# Side-chain swaps in a minibinder against ApaG

## The starting interface

The starting design was an 85-residue minibinder that lay against the strands and loops of its target, the protein ApaG.

Target sequence: MYRALTRDIEVVVEPFYLEEQSDPEDDRYVWGYRIVISNNSGVAVRLVNRYWNITDQNGQVDEVTGPGVVGEQPRLSPGDTYEYSSGCPLDTPSGLMFGHYQMETDEGELFDVDIPAFSLDSPGLLRVLN

Starting binder sequence: HKTQFERDFDFMYEIVGNALLKAAEKYLGEFSPEEQKKIAEAKAEAEKVAAAFDAIPSSDVATKREYQEKLYKVFMVLFKINPQN

In silico complex, binder last:
Amino acid sequence: MYRALTRDIEVVVEPFYLEEQSDPEDDRYVWGYRIVISNNSGVAVRLVNRYWNITDQNGQVDEVTGPGVVGEQPRLSPGDTYEYSSGCPLDTPSGLMFGHYQMETDEGELFDVDIPAFSLDSPGLLRVLN
Amino acid sequence: HKTQFERDFDFMYEIVGNALLKAAEKYLGEFSPEEQKKIAEAKAEAEKVAAAFDAIPSSDVATKREYQEKLYKVFMVLFKINPQN
């Protein structure tokens, strides 16, 4: 479980390997992740955009940016929590993800809330390790 | 009752796949015509694959695995198509 705090907005990430959706013999590795965003601040925020840096075991970087999460731009009042899940495919048995959510206050201030860096780990051994 | 393989397939379709499609459809007009076509084709394929998967007996592991492979290919298309502005 990975955690980051930005201006009293907490982001918690729980990654998990999807063994039955992966096929290491075909260099196919799939993870799910659950994200919980908690607004522990005194101001309401709306999640406007997301950014991801996804780096595989070989250092190949893939960057993702787009509006909202899962087709939503949730507004979190003080004390609200928002949870969603999604997935990440890699060609390597491990990798790294980090990023941020761009938030907007009711007064129009934009700021980034950190997504904690988390590792994508698979229980299988690399096929070149015998 | 469902096997772990079937539950993992359902997670990929019900949670991950629908989330990717919902995001893509929300901002569909911001994609190129080629990307819009790929999103529409991916949605149709995902629906067809999921229905067929549910109809295959749990004992027919080989056929269920074929349909998991089809769903994975749909997700690779959707995952690479981000709502970019």
């Amino acid at each position: 479980m990975y955690r980051a705090l930005t201006r009293d907005i907490e982001v918690v990430v729980e990654p998990f390997y999807l063994e039955e959706q992966s096929d290491p013999e075909d260099d196919r590795y799939v993870w799910g992740y659950r994200i919980v965003i908690s607004n522990n601040s005194g101001v309401a925020v709306r999640l406007v955009n997301r950014y991801w840096n996804i780096t595989d075991q070989n250092g190949q970087v893939d960057e993702v940016t787009g509006p909202g999460v899962v087709g939503e731009q949730p507004r979190l009042s003080p004390g609200d929590t928002y949870e969603y899940s999604s997935g990440c495919p890699l060609d390597t048995p491990s990798g790294l993800m980090f990023g941020h959510y761009q938030m907007e206050t009711d007064e129009g201030e934009l700021f980034d809330v950190d997504i904690p860096a988390f590792s994508l780990d698979s229980p299988g051994l690399l096929r070149v390790l015998n | 009752h469902k096997t772990q393989f079937e539950r993992d397939f359902d997670f990929m379709y019900e949670i991950v796949g629908n989330a990717l499609l919902k995001a893509a459809e929300k901002y569909l007009g911001e994609f190129s015509p080629e990307e819009q076509k790929k999103i529409a084709e991916a949605k149709a394929e995902a629906e067809k694959v999921a229905a067929a998967f549910d109809a295959i007996p749990s004992s027919d592991v080989a056929t269920k695995r074929e349909y998991q492979e089809k769903l994975y290919k749909v997700f690779m298309v959707l995952f690479k198509i981000n709502p970019q502005n």

Binder helix 1 ran from the target's short helix at E20 and Q21, across the strand carrying S85, to the loop containing V70 and E72. Binder helix 3 met the target's Q21, R28 and P89 and led into a C-terminal tail.

All structures and changes in binding described here were computed, and none was measured. Each candidate was compared with the parent sequence, the best design up to that point, and its swap was carried forward only if it ranked higher.

## The tail and the contacts around target Q21 and R28

The first candidate carried P83→A, at a tail proline that only grazed the target's R50. It ranked far lower than the parent sequence and could not be placed reliably on the target. Proline restricts the backbone, so alanine may have loosened the tail while offering little contact in return.

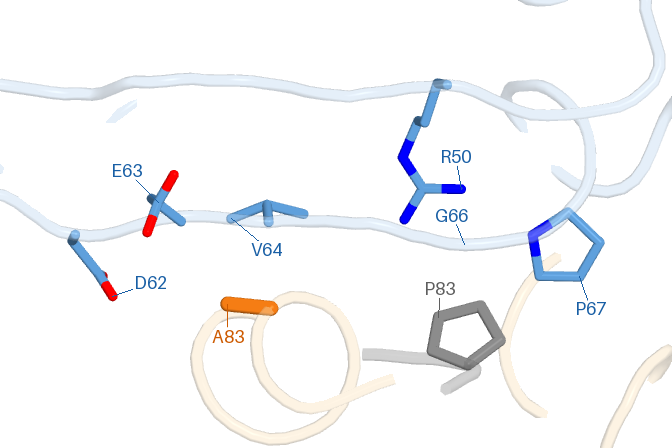
P83→A overlaid on the parent pose near target R50, V64 and P67, with the old side chain gray, the new one orange and target residues blue. These views use one predicted model apiece and draw its polar contacts as dashes; the text counts only contacts that most of the models share.

In helix 1, F9→T replaced a phenylalanine in marginal contact with the target's Q21. The swap was predicted to be harmful. The binder's position became uncertain, which so faint a contact did not explain; threonine's weak preference for helices may have contributed.

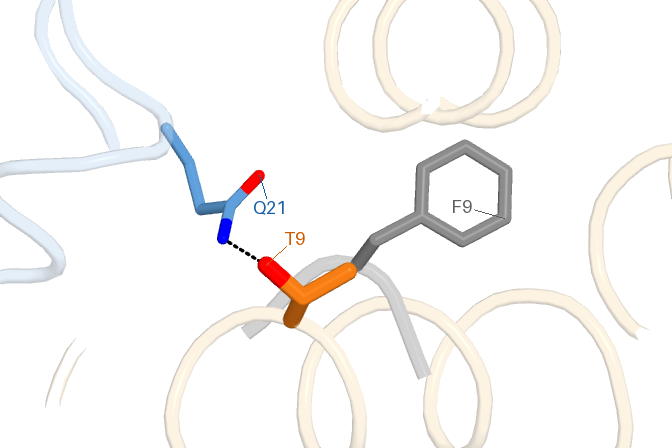
F9→T beside target Q21.

P83→Y returned to the proline at the edge of the target's R50. This candidate ranked about level with the parent sequence, which was retained. The tyrosine lay against target D62 and V64 and hydrogen-bonded to D62, perhaps making up for the loss of proline's rigidity.

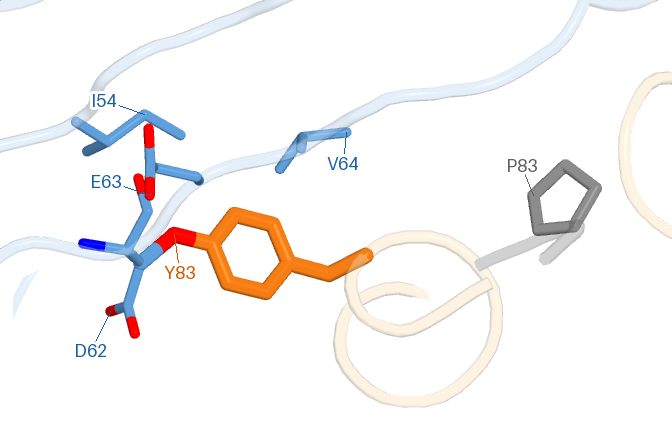
P83→Y near target D62 and V64, with the old binder overlaid on the new pose.

The binder's Q68, in helix 3, rested against the target's Q21 and shared a hydrogen bond with it. Q68→I was predicted to be very harmful, and no dependable bound arrangement emerged. Isoleucine has a branched side chain that cannot hydrogen-bond, probably a poor match for this polar patch.

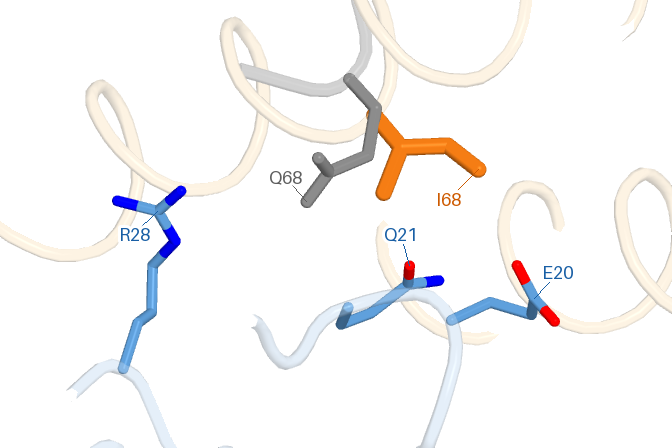
Q68→I with target E20, Q21 and R28.

E69→K reversed the charge of the binder glutamate that formed a salt bridge with the target's R28. The candidate ranked far lower, with its placement unresolved. The likely cause was that an attraction to the arginine had become a repulsion.

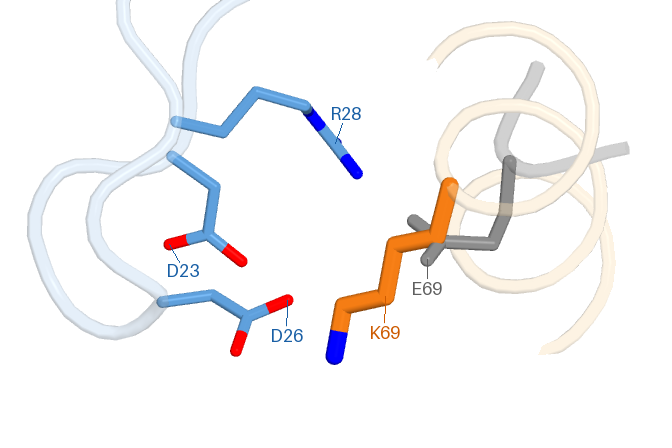
E69→K with target D23, D26 and R28.

In the tail, Q84→S shortened a glutamine that had no consistent contact with the target. The swap was predicted to be harmless and was not kept. Serine hydrogen-bonded to target Y33 and the backbone of G87, and through its own backbone to R50, while the backbone of binder N85 also bonded to Y33. These bonds may only have repaid the cost of ordering the tail and displacing water.

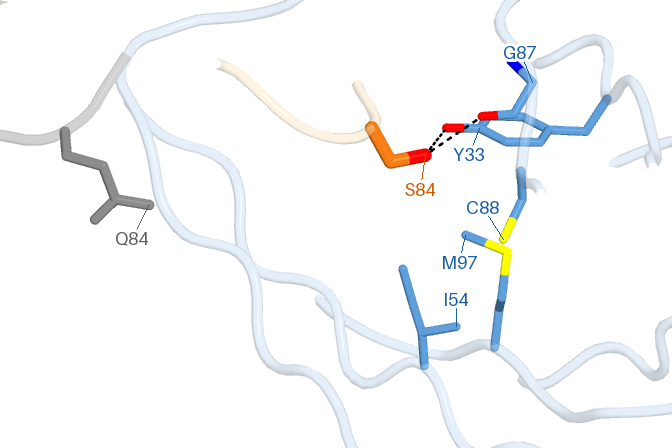
Q84→S near target Y33 and G87, with the old binder overlaid on the new pose.

Q84→H put an imidazole ring in place of the same unengaged glutamine. It ranked lower than the parent sequence and gave no trustworthy model of the complex. A rigid ring may have been harder to accommodate than a small or flexible polar group.

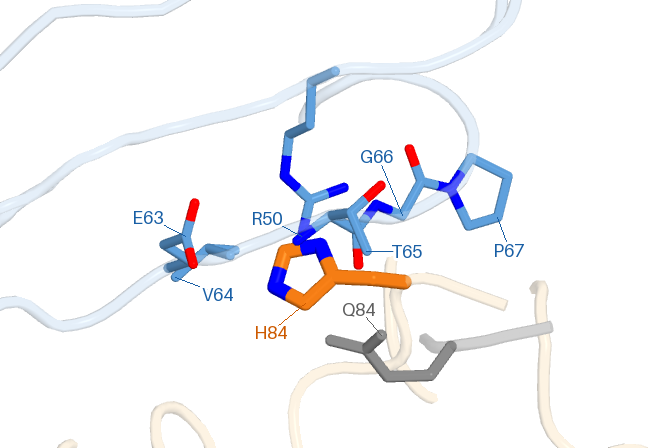
Q84→H overlaid on the parent pose near target R50, V64 and P67.

With P83→D, an acid replaced the proline that brushed the target's R50. The predicted effect was very harmful. Despite the nearby arginine, the binder found no well-defined position. Like alanine, aspartate presumably gave up proline's constraint without supplying the broad surface of tyrosine.

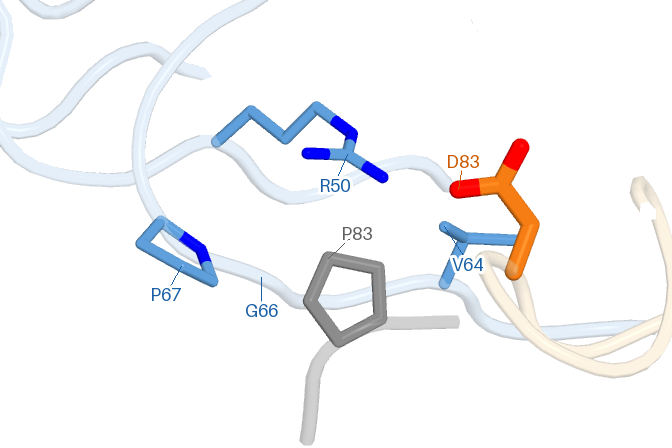
P83→D overlaid on the parent pose near target R50 and V64.

E69→R exchanged the binder's salt-bridge partner for target R28 for an arginine. This candidate ranked far lower and could not be positioned with confidence. The matching results for lysine and arginine suggested that pairing with R28 mattered more than any attraction to the target's nearby D23 and D26.

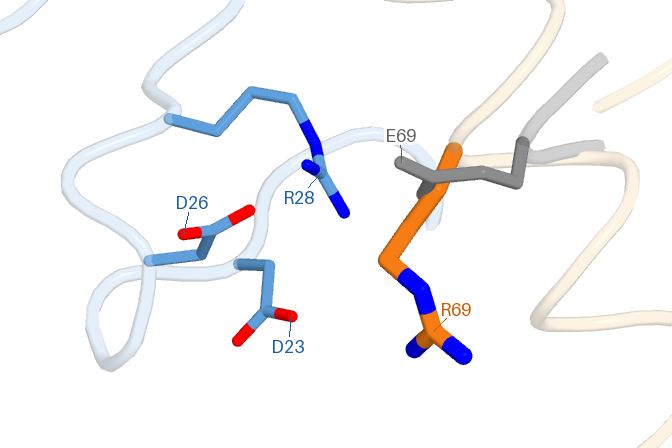
E69→R with target D23, D26 and R28.

## Along helix 1 and around target S85 to P89

A19→N enlarged a helix 1 alanine that sat against the target's V70. The swap was predicted to be helpful and entered the parent sequence. Asparagine kept the V70 contact and hydrogen-bonded to the backbone of target S85, plausibly anchoring the helix to that strand. Nearby packing shifted: binder I15 reached target S86, while binder M12 lost target V30 and binder V16 lost target S86 and G87.

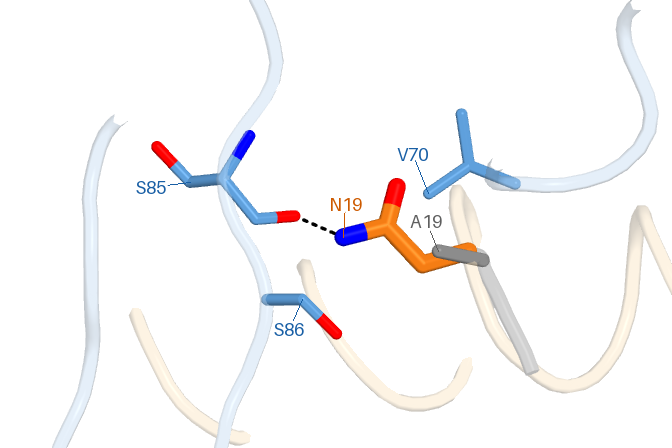
A19→N with target V70, S85 and S86.

In the updated parent sequence, binder Q84 nestled among target W52, I54, V64, C88 and M97, with hydrogen bonds to Y33, R50 and G87. Q84→F ranked far lower, leaving the bound arrangement in doubt. Although much of this site was hydrophobic, the ring may have been too bulky, and it could not replace the glutamine's side-chain hydrogen bonds.

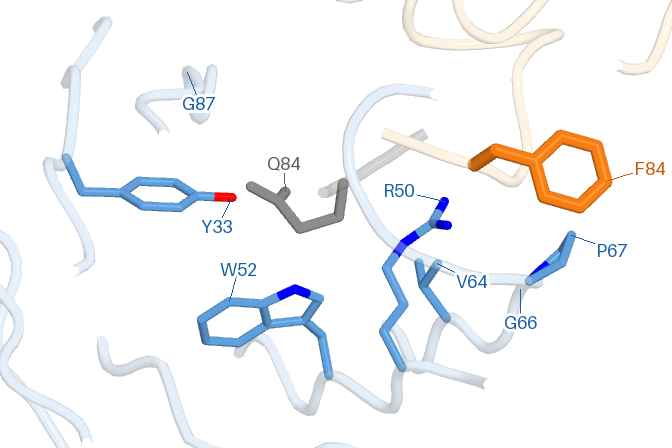
Q84→F overlaid on the parent pose near target Y33, R50, W52 and V64.

Near the start of helix 1, F5→L replaced a ring that leaned on the target's E20. The candidate ranked higher and became the parent sequence. Leucine kept that contact, binder Q4 also met E20, and binder D8 bonded to the E20 backbone. Binder M12 gained contact with target L18, whereas binder I15 left target S86 and binder Q68 lost its bond to target Q21. The smaller, helix-favoring leucine may have let the two helices fit together more closely.

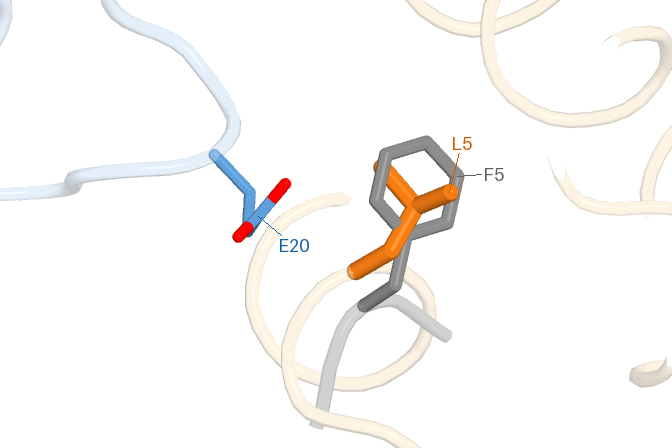
F5→L beside target E20.

F79→Y added a hydroxyl to the helix 3 ring that lay against the target's P89. It was predicted to be very helpful and was carried forward. Tyrosine still contacted P89, so its own contacts did not explain the large gain. Elsewhere, binder K26 bonded to the backbone of target G71, and binder K22 left target V70. Binder Q84 moved off target Y33 to hydrogen-bond with the V70 backbone and S86. The benefit may therefore have come indirectly, through a resettling of the tail and helix 1.

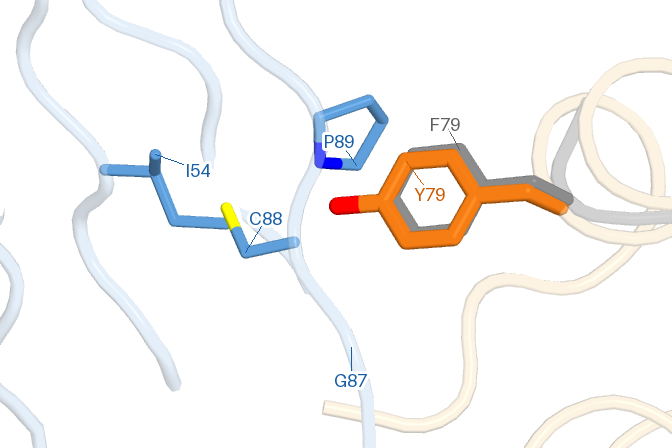
F79→Y with target I54, G87, C88 and P89.

## The tail and the N-terminal part of helix 1

Q84→H was then tested in this background, where the glutamine bonded to the backbone of target V70 and, through its own backbone, to target S86. The candidate ranked lower. Histidine instead lay among target W52, I54, V64 and C88, with a backbone bond to R50. Binder K26 lost its bond to target G71 and binder N85 lost contact with target M97, suggesting that fitting the ring disturbed other parts of the interface.

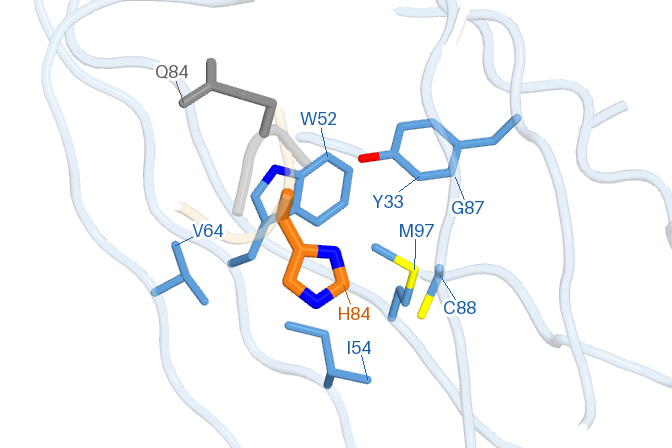
Q84→H with target W52, I54, V64 and C88.

F11→T removed a helix 1 ring that spanned the target's F16, L18, G32 and S85. The change was predicted to be harmless, and the parent sequence stayed as it was. Threonine retained only F16 and L18, and binder Q4 and M12 also lost contacts. In possible compensation, binder I15 reached target S86 and G87, and binder N19 bonded to S86.

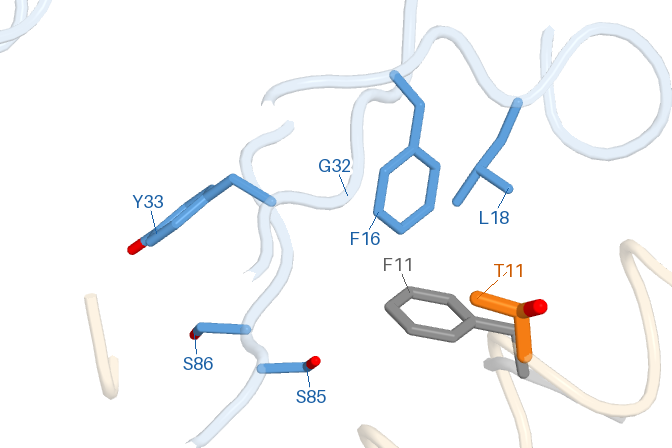
F11→T with target F16, L18, G32 and S85.

The next swap, Q4→H, altered a binder glutamine that touched the target's E20. The ranking was essentially unchanged, so glutamine remained. Histidine made the same contact, which suggested that this peripheral position had room for either polar side chain.

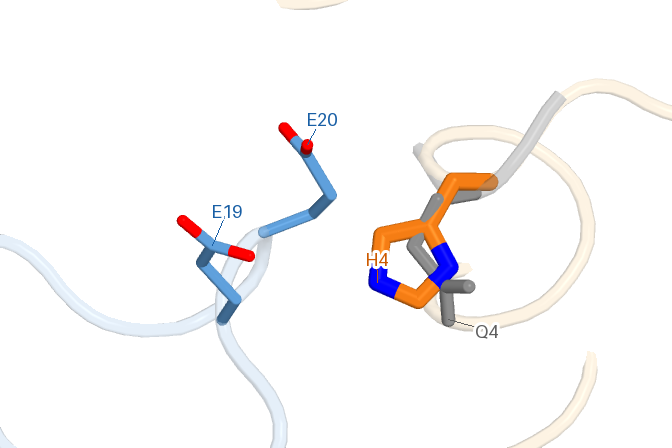
Q4→H beside target E19 and E20.

Binder D8 lay against target L18 and E20 and hydrogen-bonded to the backbone of E19 and E20. With D8→Y, the candidate ranked far lower. Tyrosine touched all three residues but made neither bond. Aspartate had probably capped the exposed backbone amides at the start of the target's helix, a role ill suited to a large ring. Among other shifts, binder Q4, M12 and K26 lost contacts, while binder Q84 returned to target Y33.

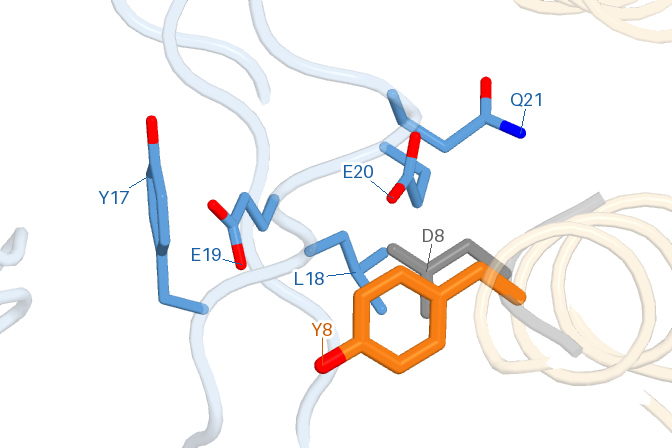
D8→Y with target L18, E19 and E20.

N85→F changed the binder's terminal residue, which hydrogen-bonded to target Y33, touched W52 and M97, and bonded to W52 through its backbone. The swap was predicted to be very harmful. Phenylalanine kept the backbone bond and spread onto target I54, V64 and C88, but lost the bond to Y33. Wider hydrophobic contact apparently could not replace that polar interaction.

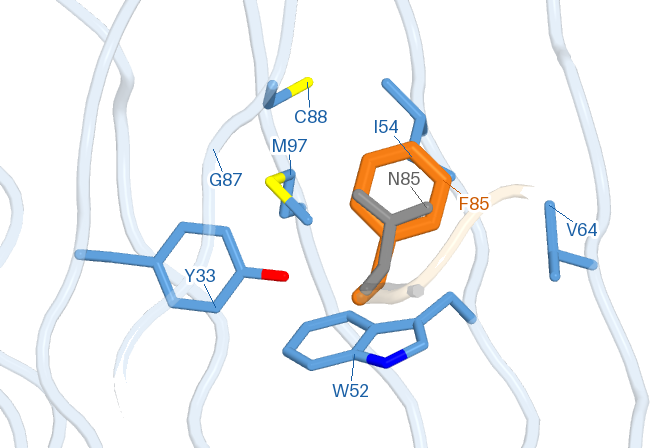
N85→F with target Y33, W52, I54 and M97.

## The interface as a whole

The best design carried F5→L/A19→N/F79→Y. It ranked far higher than the starting design, and its interface was modelled with confidence.

Final binder sequence: HKTQLERDFDFMYEIVGNNLLKAAEKYLGEFSPEEQKKIAEAKAEAEKVAAAFDAIPSSDVATKREYQEKLYKVFMVLYKINPQN

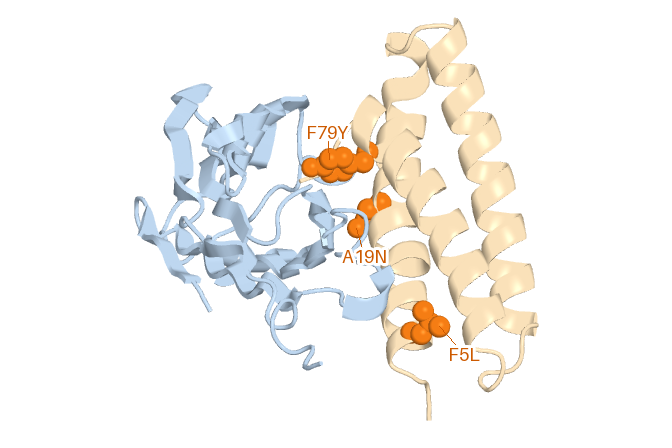
The final complex, with the target pale blue, the binder pale orange and the side chains that differ from the start as orange spheres.

Against ApaG, the predictions favored a hydrophobic helix face flanked by hydrogen bonds to the target's backbone. On binder helix 1, this meant aspartate at 8 for target E19 and E20, asparagine at 19 for target S85, and leucine rather than phenylalanine at 5. Binder F11, M12, I15 and V16 supplied the packing between the polar anchors, although position 11 tolerated threonine. On helix 3, the preferred residues were polar glutamine at 68 facing target E20 and Q21, acidic glutamate at 69 opposite target R28, and tyrosine at 79 over target P89.

In the binder's tail, the predictions favored proline or tyrosine at 83, a small or flexible polar residue at 84, and asparagine at 85 beside target Y33 and W52. They weighed against a positive charge at 69, threonine at 9, isoleucine at 68, alanine or aspartate at 83, and aromatic rings in place of the polar side chains at 8, 84 and 85.